The target is a YlxR domain-containing protein from unclassified Chloroflexota.

Target sequence: MRPKHVPQRTCIACRSHDAKRGLVRVVRTTEGTVEVDETGKKNGRGAYLCRYRDCWEAGVARKALDNALKLQIDPESRARLKSYGESLPERSAADVEE

Starting nanobody, numbered sequentially along the chain: QVQLQESGGGLVQAGGSLRLSCAAAGRTSDINDVGWFRQAPGKEREFVGTMFLRLDAPYYADSVKGRFIISRDNAKNTVYLQMNSLKPEDTAVYYCAAEVNSDASRRRYQYWGQGTQVTVSS

The predicted pose of the binder on its target:
């Protein structure tokens, strides 16, 4: 009997399944707003990004996040997502080694 | 499996420019991003930036932003690091590294080149 299937969270930028600092969910709520979902429990369509500045900058600045959430993200939400990403740590050599 | 080789290092005057190449071979279709790191003598290895291949989007660490440009040539399986306005502080061995998707790994960069020396003189 093979293991029960468990959906894997994958960063839309770097495709990592299990980043050292974890993945952060971004949700399109049922009301159509786009926000960070720290707990991962909000209802709606979600996408994941590593808790690193590089993944967030690339994912938010490009259409990758819009495509994953299936909407054009409004300018105010995009600004808040960019601001959240700017608060995240930069990758270091220690973060890429185990 | 993937093999990486950096080239293009050398000696350059401060204010000058240099372009590094990271040539990839092997299962190159499995590469998600190609990152650049550097290590100066006596210092820890420092992240410089990365190219997210599926997004065709570069990212730069603050220390090099505005001076370095990461680009790619898909036909040659090569990522470039164009280094402009070089400073003595940029002197280091530069490494490229590839992230390949792996279900069992927490490590982002599994494959590394052997490095190329960049020396910036005053």
């Amino acid at each position: 009997m093979r293991p029960k299937h468990v959906p894997q969270r994958t960063c839309i930028a770097c495709r990592s399944h299990d980043a050292k600092r974890g993945l952060v969910r971004v949700v399109r709520t049922t009301e159509g707003t786009v926000e960070v979902d720290e707990t991962g429990k909000k209802n709606g369509r979600g996408a994941y990004l590593c808790r690193y500045r590089d993944c967030w900058e690339a994912g938010v600045a490009r259409k990758a996040l819009d495509n994953a959430l299936k909407l054009q993200i409004d300018p105010e939400s995009r600004a808040r997502l960019k601001s959240y990403g700017e608060s995240l740590p930069e990758r270091s050599a220690a973060d890429v080694e185990e | 499996q993937v093999q990486l080789q950096e080239s293009g290092g050398g000696l350059v005057q401060a204010g000058g420019s240099l372009r590094l190449s990271c040539a990839a071979a092997g299962r190159t279709s499995d590469i998600n991003d190609v990152g650049w790191f550097r290590q100066a003598p006596g210092k820890e290895r420092e992240f410089v930036g990365t190219m997210f291949l599926r997004l065709d989007a570069p990212y730069y660490a603050d220390s090099v932003k505005g001076r370095f440009i990461i680009s790619r040539d898909n036909a040659k399986n090569t990522v470039y690091l164009q280094m402009n306005s070089l400073k003595p502080e940029d002197t280091a061995v530069y490494y490229c590294a590839a992230e390949v998707n792996s279900d069992a790994s927490r490590r982002r960069y599994q494959y590394w080149g052997q490095g190329t020396q960049v020396t910036v003189s005053s």

All structures and outcomes here are computed predictions, not experimental measurements.

## Round 1: N101S and R108G

Both mutations sit in the binder's CDR3 loop. Asn101 hydrogen-bonds to target His17, while Arg108 forms a salt bridge with target Asp54 and lies against the like-charged target Arg91.

When the pair is modeled, the complex is strongly destabilized, and no reliable binding pose emerges. Shorter side chains may forfeit those polar contacts, though neither mutation can be blamed alone.

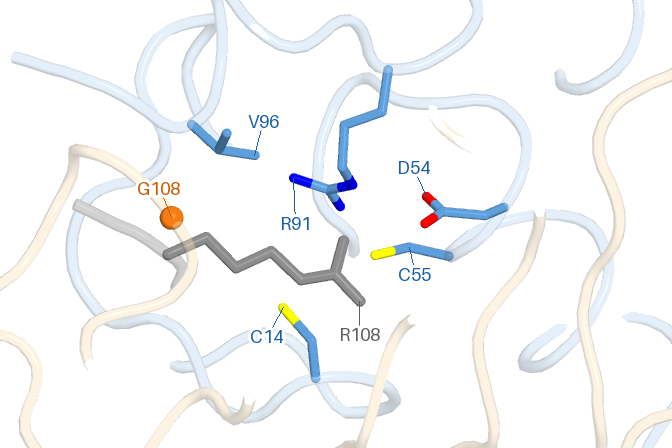
R108G on the starting pose near target Asp54 and Arg91, with the old side chain gray, the new residue orange and the target blue. The close-ups each come from a single predicted structure, whose polar contacts are dashed; some don't hold up in repeat predictions, and the text doesn't count them.

## Round 2: N32W and Y59N

In CDR1, binder Asn32 hydrogen-bonds to the backbone of target Cys14. In CDR2, Tyr59 rests on target Arg53, Asp54, Glu57 and Glu90, hydrogen-bonding to the last.

This variant's predicted affinity drops far below that of the starting design, with no convincing pose. Tryptophan may be too bulky for its spot, or asparagine too short to cover the tyrosine's patch.

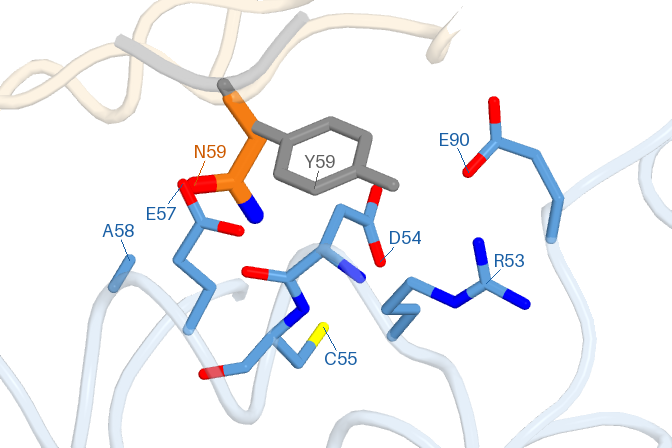
Y59N overlaid on the starting pose, among target Arg53, Asp54, Glu57 and Glu90.

## Round 3: R108E

This mutation reverses the charge of binder Arg108, which contacts both Asp54 and Arg91 on the target.

The R108E variant is predicted to bind far worse and cannot be placed with confidence. In this version of the binder, losing the attraction to target Asp54 may cost more than relieving the repulsion from Arg91 gains. The starting design stays.

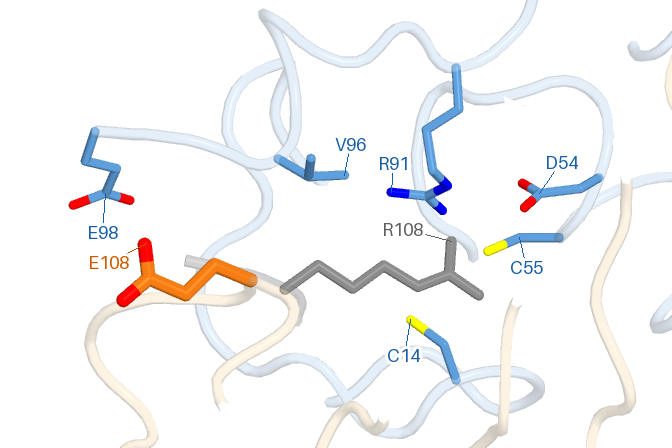
R108E superimposed on the starting pose, beside target Asp54 and Arg91.

## Round 4: Y59H

Binder Tyr59, which covers target Arg53, Asp54, Glu57 and Glu90, becomes a smaller histidine.

With Y59H, predicted affinity rises, making this the best design so far. His59 keeps the hydrogen bond to target Glu90 and adds one to Glu57, so a compact ring with two nitrogens seems to suit this mostly acidic patch. Elsewhere, binder Phe37, Phe47 and Ala57 gain contacts with target Ala93, Glu90 and Ala58, respectively.

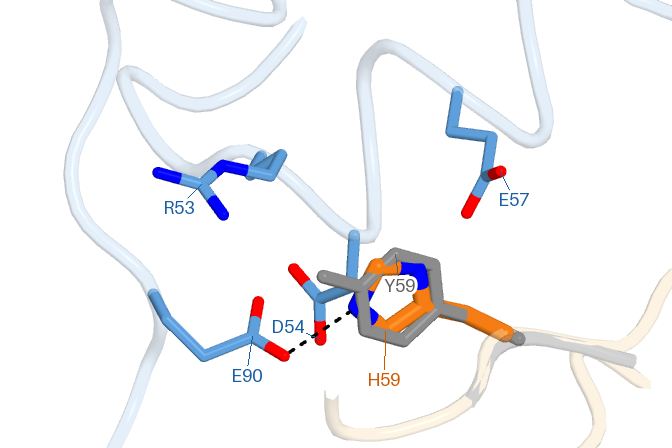
Y59H with target Arg53, Asp54, Glu57 and Glu90.

## Round 5: A57S and Y109H

Binder Ala57 in CDR2 touches target Ala58 and Arg62, and Tyr109 in CDR3 leans on target Val96.

When both mutations are modeled, the complex is much less stable than with Y59H alone and has no dependable pose. Each brings a more polar side chain to a nonpolar contact, which could explain the loss.

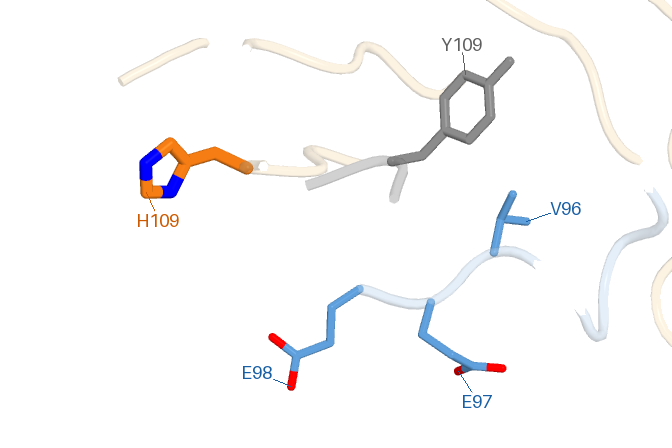
Y109H placed on the earlier pose, near target Val96, Glu97 and Glu98.

## Round 6: R108E

The charge reversal returns, now on the Y59H design, where binder Arg108 has no lasting contact with the target.

The variant's computed affinity falls far short of the best design so far, and its placement is uncertain. With no steady salt bridge to lose, the contacts do not explain this result.

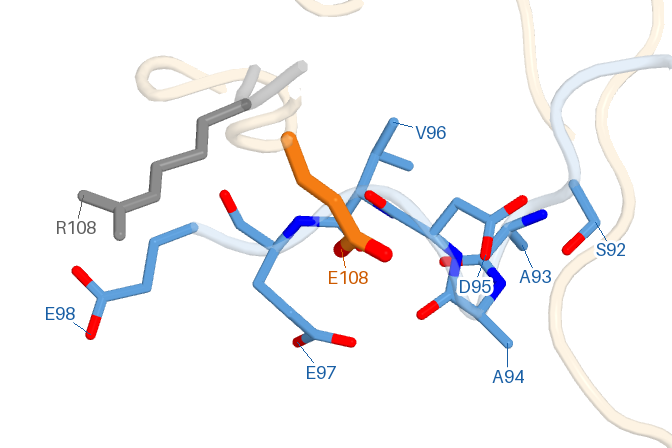
R108E overlaid on the earlier pose, beside target Ser92 through Glu98.

## Round 7: H59Y and N101Y

Binder His59, hydrogen-bonded to target Glu57 and Glu90, reverts to tyrosine. Binder Asn101, hydrogen-bonded to target His17, also becomes tyrosine.

For this variant, the interface is predicted to bind worse. Tyr59 loses the bond to target Glu57, and Tyr101 lies against target Arg15 instead of bonding to His17. Binder Phe47, Leu55 and Ala57 shed contacts too. Undoing round 4 probably accounts for at least part of the decline.

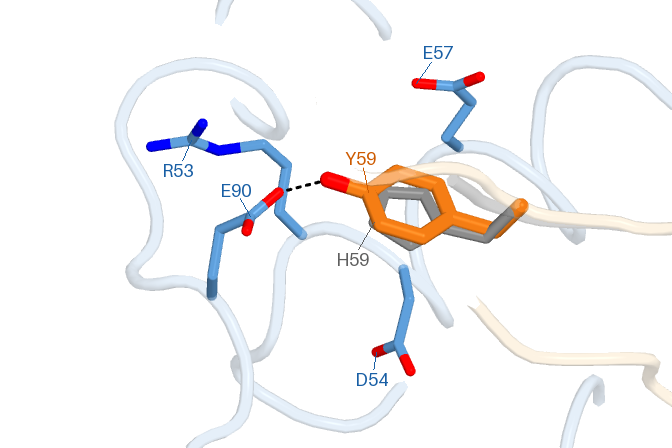
H59Y among target Arg53, Asp54, Glu57 and Glu90.

## Round 8: A57S and A104F

Binder Ala57 sits against target Ala58 and Arg62. In CDR3, Ala104 shares a backbone hydrogen bond with target His17 and nestles by Gly22 and Leu23.

With these two mutations, predicted affinity falls sharply and no clear pose remains. Phenylalanine may not fit where alanine does, but A57S also appears in the round 5 loss, so either could be responsible.

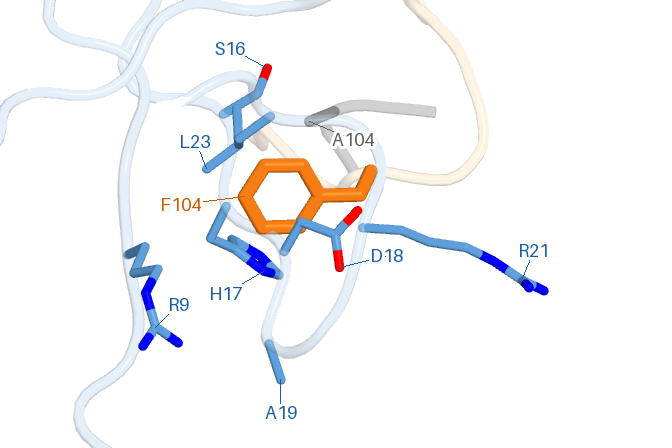
A104F set on the earlier pose, near target His17 and Leu23.

## Round 9: L55I and S102T

Binder Leu55 in CDR2 covers target Ala13, Ala58 and Ala64, while Ser102 in CDR3 bonds backbone to backbone with target His17.

When the pair is modeled, the complex is about as stable as before, so neither mutation is kept. Ile55 reaches the same alanines, suggesting that this nonpolar patch accepts either shape. Thr102 gives up the backbone bond and only grazes target Cys14 and Ser16. The binder's framework gains a salt bridge to target Glu57 but loses one to Arg53.

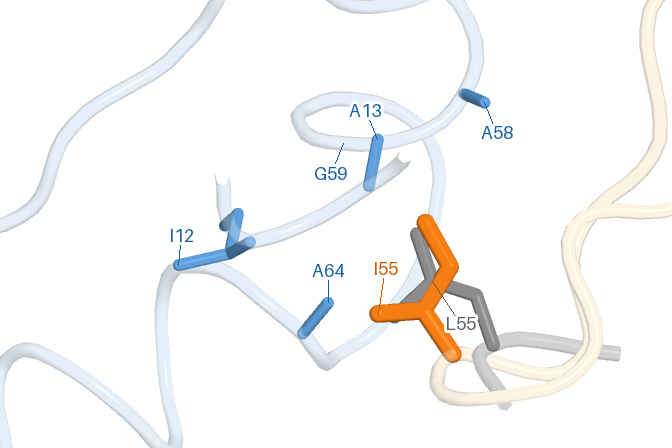
L55I with target Ala13, Ala58 and Ala64.

## Round 10: R107A and Y109A

Two large CDR3 side chains shrink to alanine. Binder Arg107 only brushes target Asp95 and Val96, whereas Tyr109 packs against that valine.

The variant's predicted affinity is far below that of the best design so far, and it lacks a trustworthy pose. Uncovering target Val96 is a plausible cause that also fits round 5, although neither round changes Tyr109 alone.

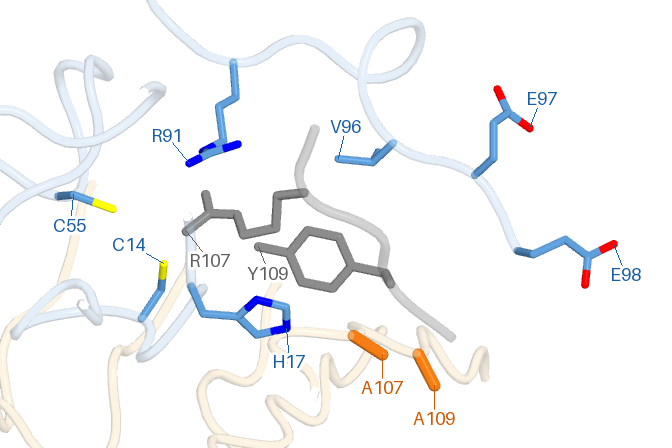
R107A and Y109A on the earlier pose, near target Arg91, Val96 and Glu98.

## Round 11: E99M

Binder Glu99, near the start of CDR3, makes only glancing contact with target Cys14 and Ser16.

The E99M variant is predicted to bind about the same and is set aside. Met99 settles against target Cys14, binder Lys65 gains a salt bridge to target Glu57, and binder Trp112 meets target Val96. Extra contacts do not always add up to a better design.

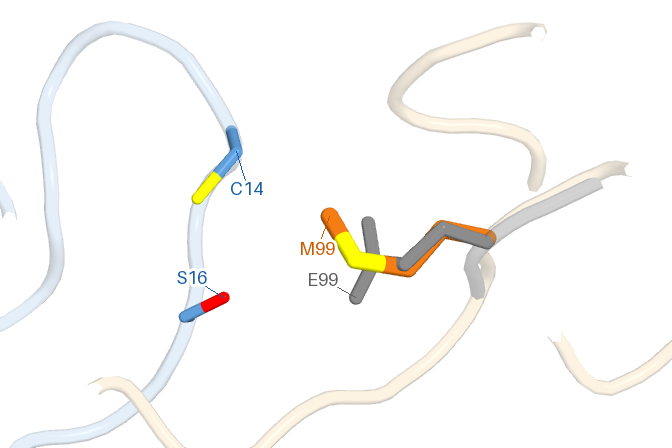
E99M beside target Cys14 and Ser16.

## Round 12: H59N and S102L

Binder His59 hydrogen-bonds to target Glu57 and Glu90, and Ser102 holds target His17 through its backbone.

Once both are replaced, computed affinity falls steeply, leaving no reliable pose. Asparagine at position 59 accompanies a large loss in round 2 as well, so it may lack the reach of a ring. The leucine could also contribute.

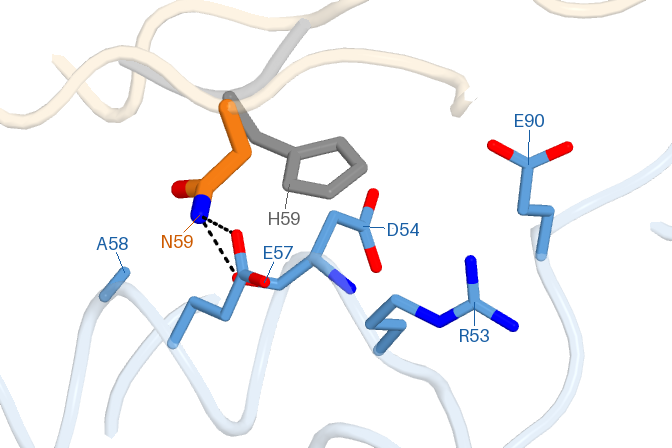
H59N with target Arg53, Asp54, Glu57 and Glu90.

## Round 13: H59Y and S105P

Binder His59, the partner of target Glu57 and Glu90, again becomes tyrosine. Ser105 in CDR3, which skims target Gly22, becomes proline.

When these mutations are modeled, the complex is heavily destabilized and its geometry is unresolved. The reversion likely gives up histidine's extra hydrogen bond, and proline may constrain this version of the loop awkwardly. The Y59H design still leads.

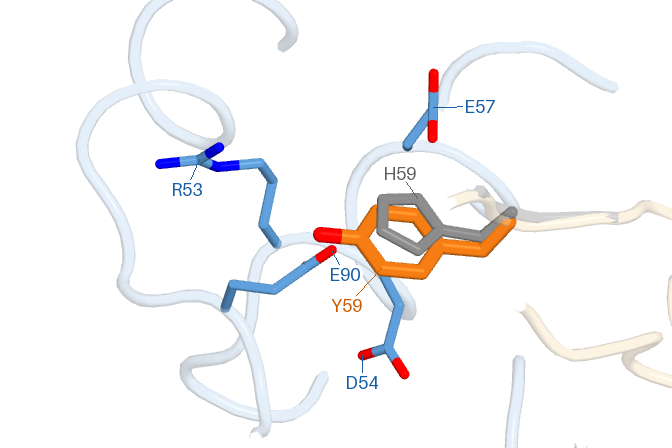
H59Y superimposed on the earlier pose, among target Arg53, Asp54, Glu57 and Glu90.

## Round 14: A57Y and A104G

Binder Ala57 touches target Ala58 and Arg62. Binder Ala104 contacts target Gly22 and Leu23 and bonds to the backbone of His17.

The variant's predicted affinity increases, and both mutations join Y59H in the best design so far. Tyr57 hydrogen-bonds to target Glu57 and spreads over Ala58, Ala61 and Arg62, while binder Leu55 gains a backbone hydrogen bond with that arginine. Gly104 has no lasting contact. The ring's broad fit along the target helix is the likelier source of the gain, but a more flexible CDR3 may help too.

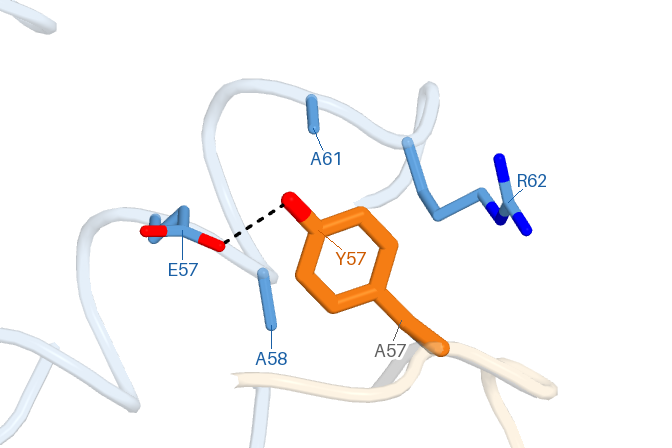
A57Y with target Glu57, Ala58, Ala61 and Arg62.

## Round 15: S102Q and G104Y

Binder Ser102 and Gly104, neither of which now holds on to the target, receive larger side chains.

For this variant, predicted binding is essentially unchanged, and the mutations are dropped. Gln102 brushes target His17, Tyr104 rests on target Arg2, and framework Arg45 gains a salt bridge to target Glu97. This stretch of CDR3 now appears to tolerate bulk without profiting from it.

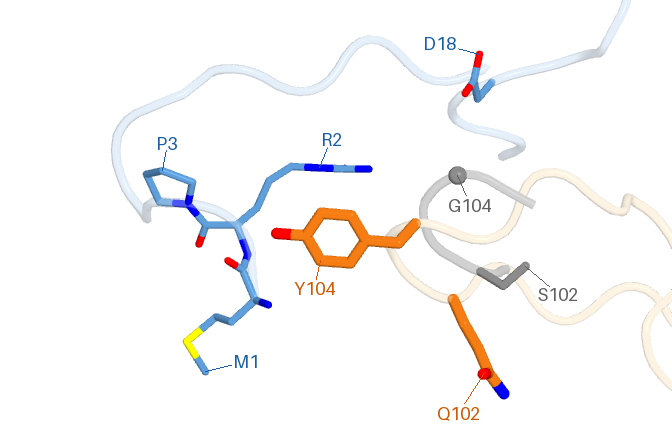
G104Y and S102Q near target Met1, Arg2, Pro3 and Asp18.

## Round 16: Y57D and D103T

Binder Tyr57 lies along the target helix and hydrogen-bonds to its Glu57. Binder Asp103 has no consistent partner.

With these mutations, expected affinity plunges, and no credible pose is found. Y57D is the stronger suspect, since it removes the ring and puts a negative charge near target Glu57.

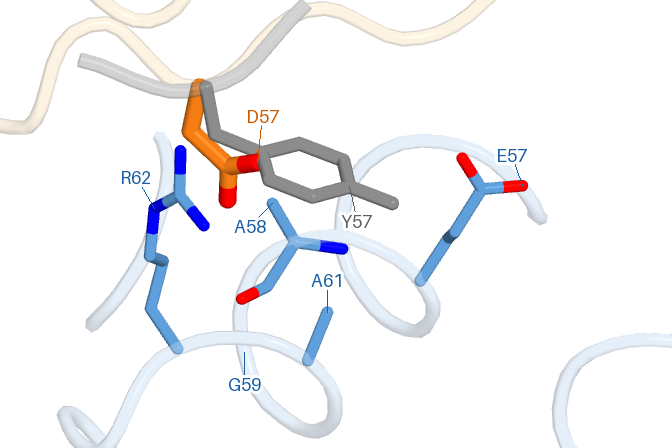
Y57D overlaid on the earlier pose, beside target Glu57, Ala58, Ala61 and Arg62.

## Round 17: S105P and R108E

Binder Ser105 now just grazes target Asp18. Binder Arg108 is again salt-bridged to target Asp54 and close to the like-charged Arg91.

When the pair is modeled, the complex is stabilized, and both mutations are kept. Glu108 forms a salt bridge with target Arg91, hydrogen-bonds to target Tyr52 and the Lys20 backbone, and touches Val96. Binder Glu99 also pairs with Arg91, while binder Thr50 gains a hydrogen bond to target Asp54.

Turning repulsion into attraction is a likely benefit, yet R108E alone fares badly in rounds 3 and 6. Pro105, the round 14 mutations or both may let the loop position the glutamate well.

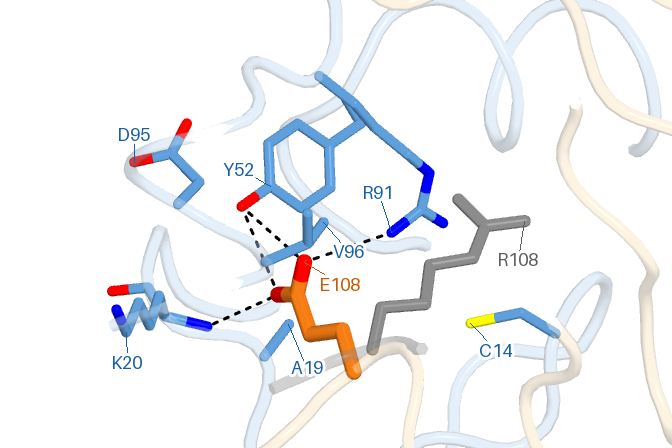
R108E with target Lys20, Tyr52, Arg91 and Val96.

## Round 18: R106Y and E108Q

Binder Arg106 has no stable target contact, while Glu108 engages target Lys20, Tyr52, Arg91 and Val96.

The variant's predicted affinity decreases relative to the best design so far, so it is not kept. Tyr106 scarcely reaches target Glu98. Gln108 still touches target Val96 and hydrogen-bonds to Arg91, but loses Lys20 and Tyr52, and the salt bridges from binder positions 99 and 108 disappear. This suggests that the negative charge matters, though R106Y may share the blame.

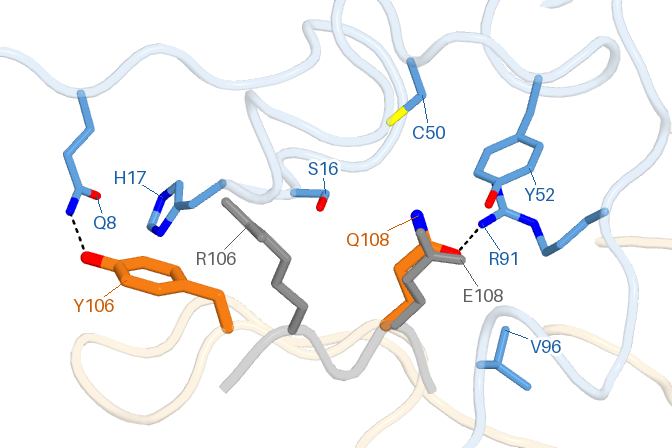
E108Q and R106Y near target Tyr52, Arg91 and Val96.

## What this target wants

The best design overall comes from round 17. It carries A57Y, Y59H, A104G, S105P and R108E, has a confidently modeled interface, and is predicted to bind far better than the start.

Final sequence: QVQLQESGGGLVQAGGSLRLSCAAAGRTSDINDVGWFRQAPGKEREFVGTMFLRLDYPHYADSVKGRFIISRDNAKNTVYLQMNSLKPEDTAVYYCAAEVNSDGPRREYQYWGQGTQVTVSS

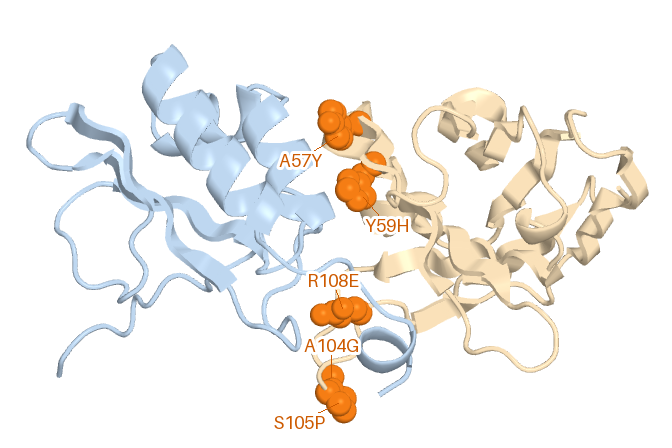
The final complex, with the target pale blue, the binder pale orange and the mutated side chains as orange spheres.

The predictions favor a binder anchored by CDR2. Phe52 and an aliphatic residue at 55, leucine or isoleucine, cover the nonpolar patch around target Ala13 and Ala58. Beside them, rings that can hydrogen-bond do well: tyrosine at 57 along the target helix, and histidine at 59 between target Glu57 and Glu90. Y59H is the only gain traced to a single mutation. Binder Asn32 holds the backbone of target Cys14, and the aromatic Phe37, Tyr109 and Trp112 gather around target Val96.

In CDR3, the models favor glutamate at 108 facing target Arg91, but only in the design that also has Tyr57, Gly104 and Pro105. They argue against serine or aspartate at binder position 57, asparagine at 59, replacing Tyr109 and neutralizing Glu108, though each of those warnings rests on paired mutations.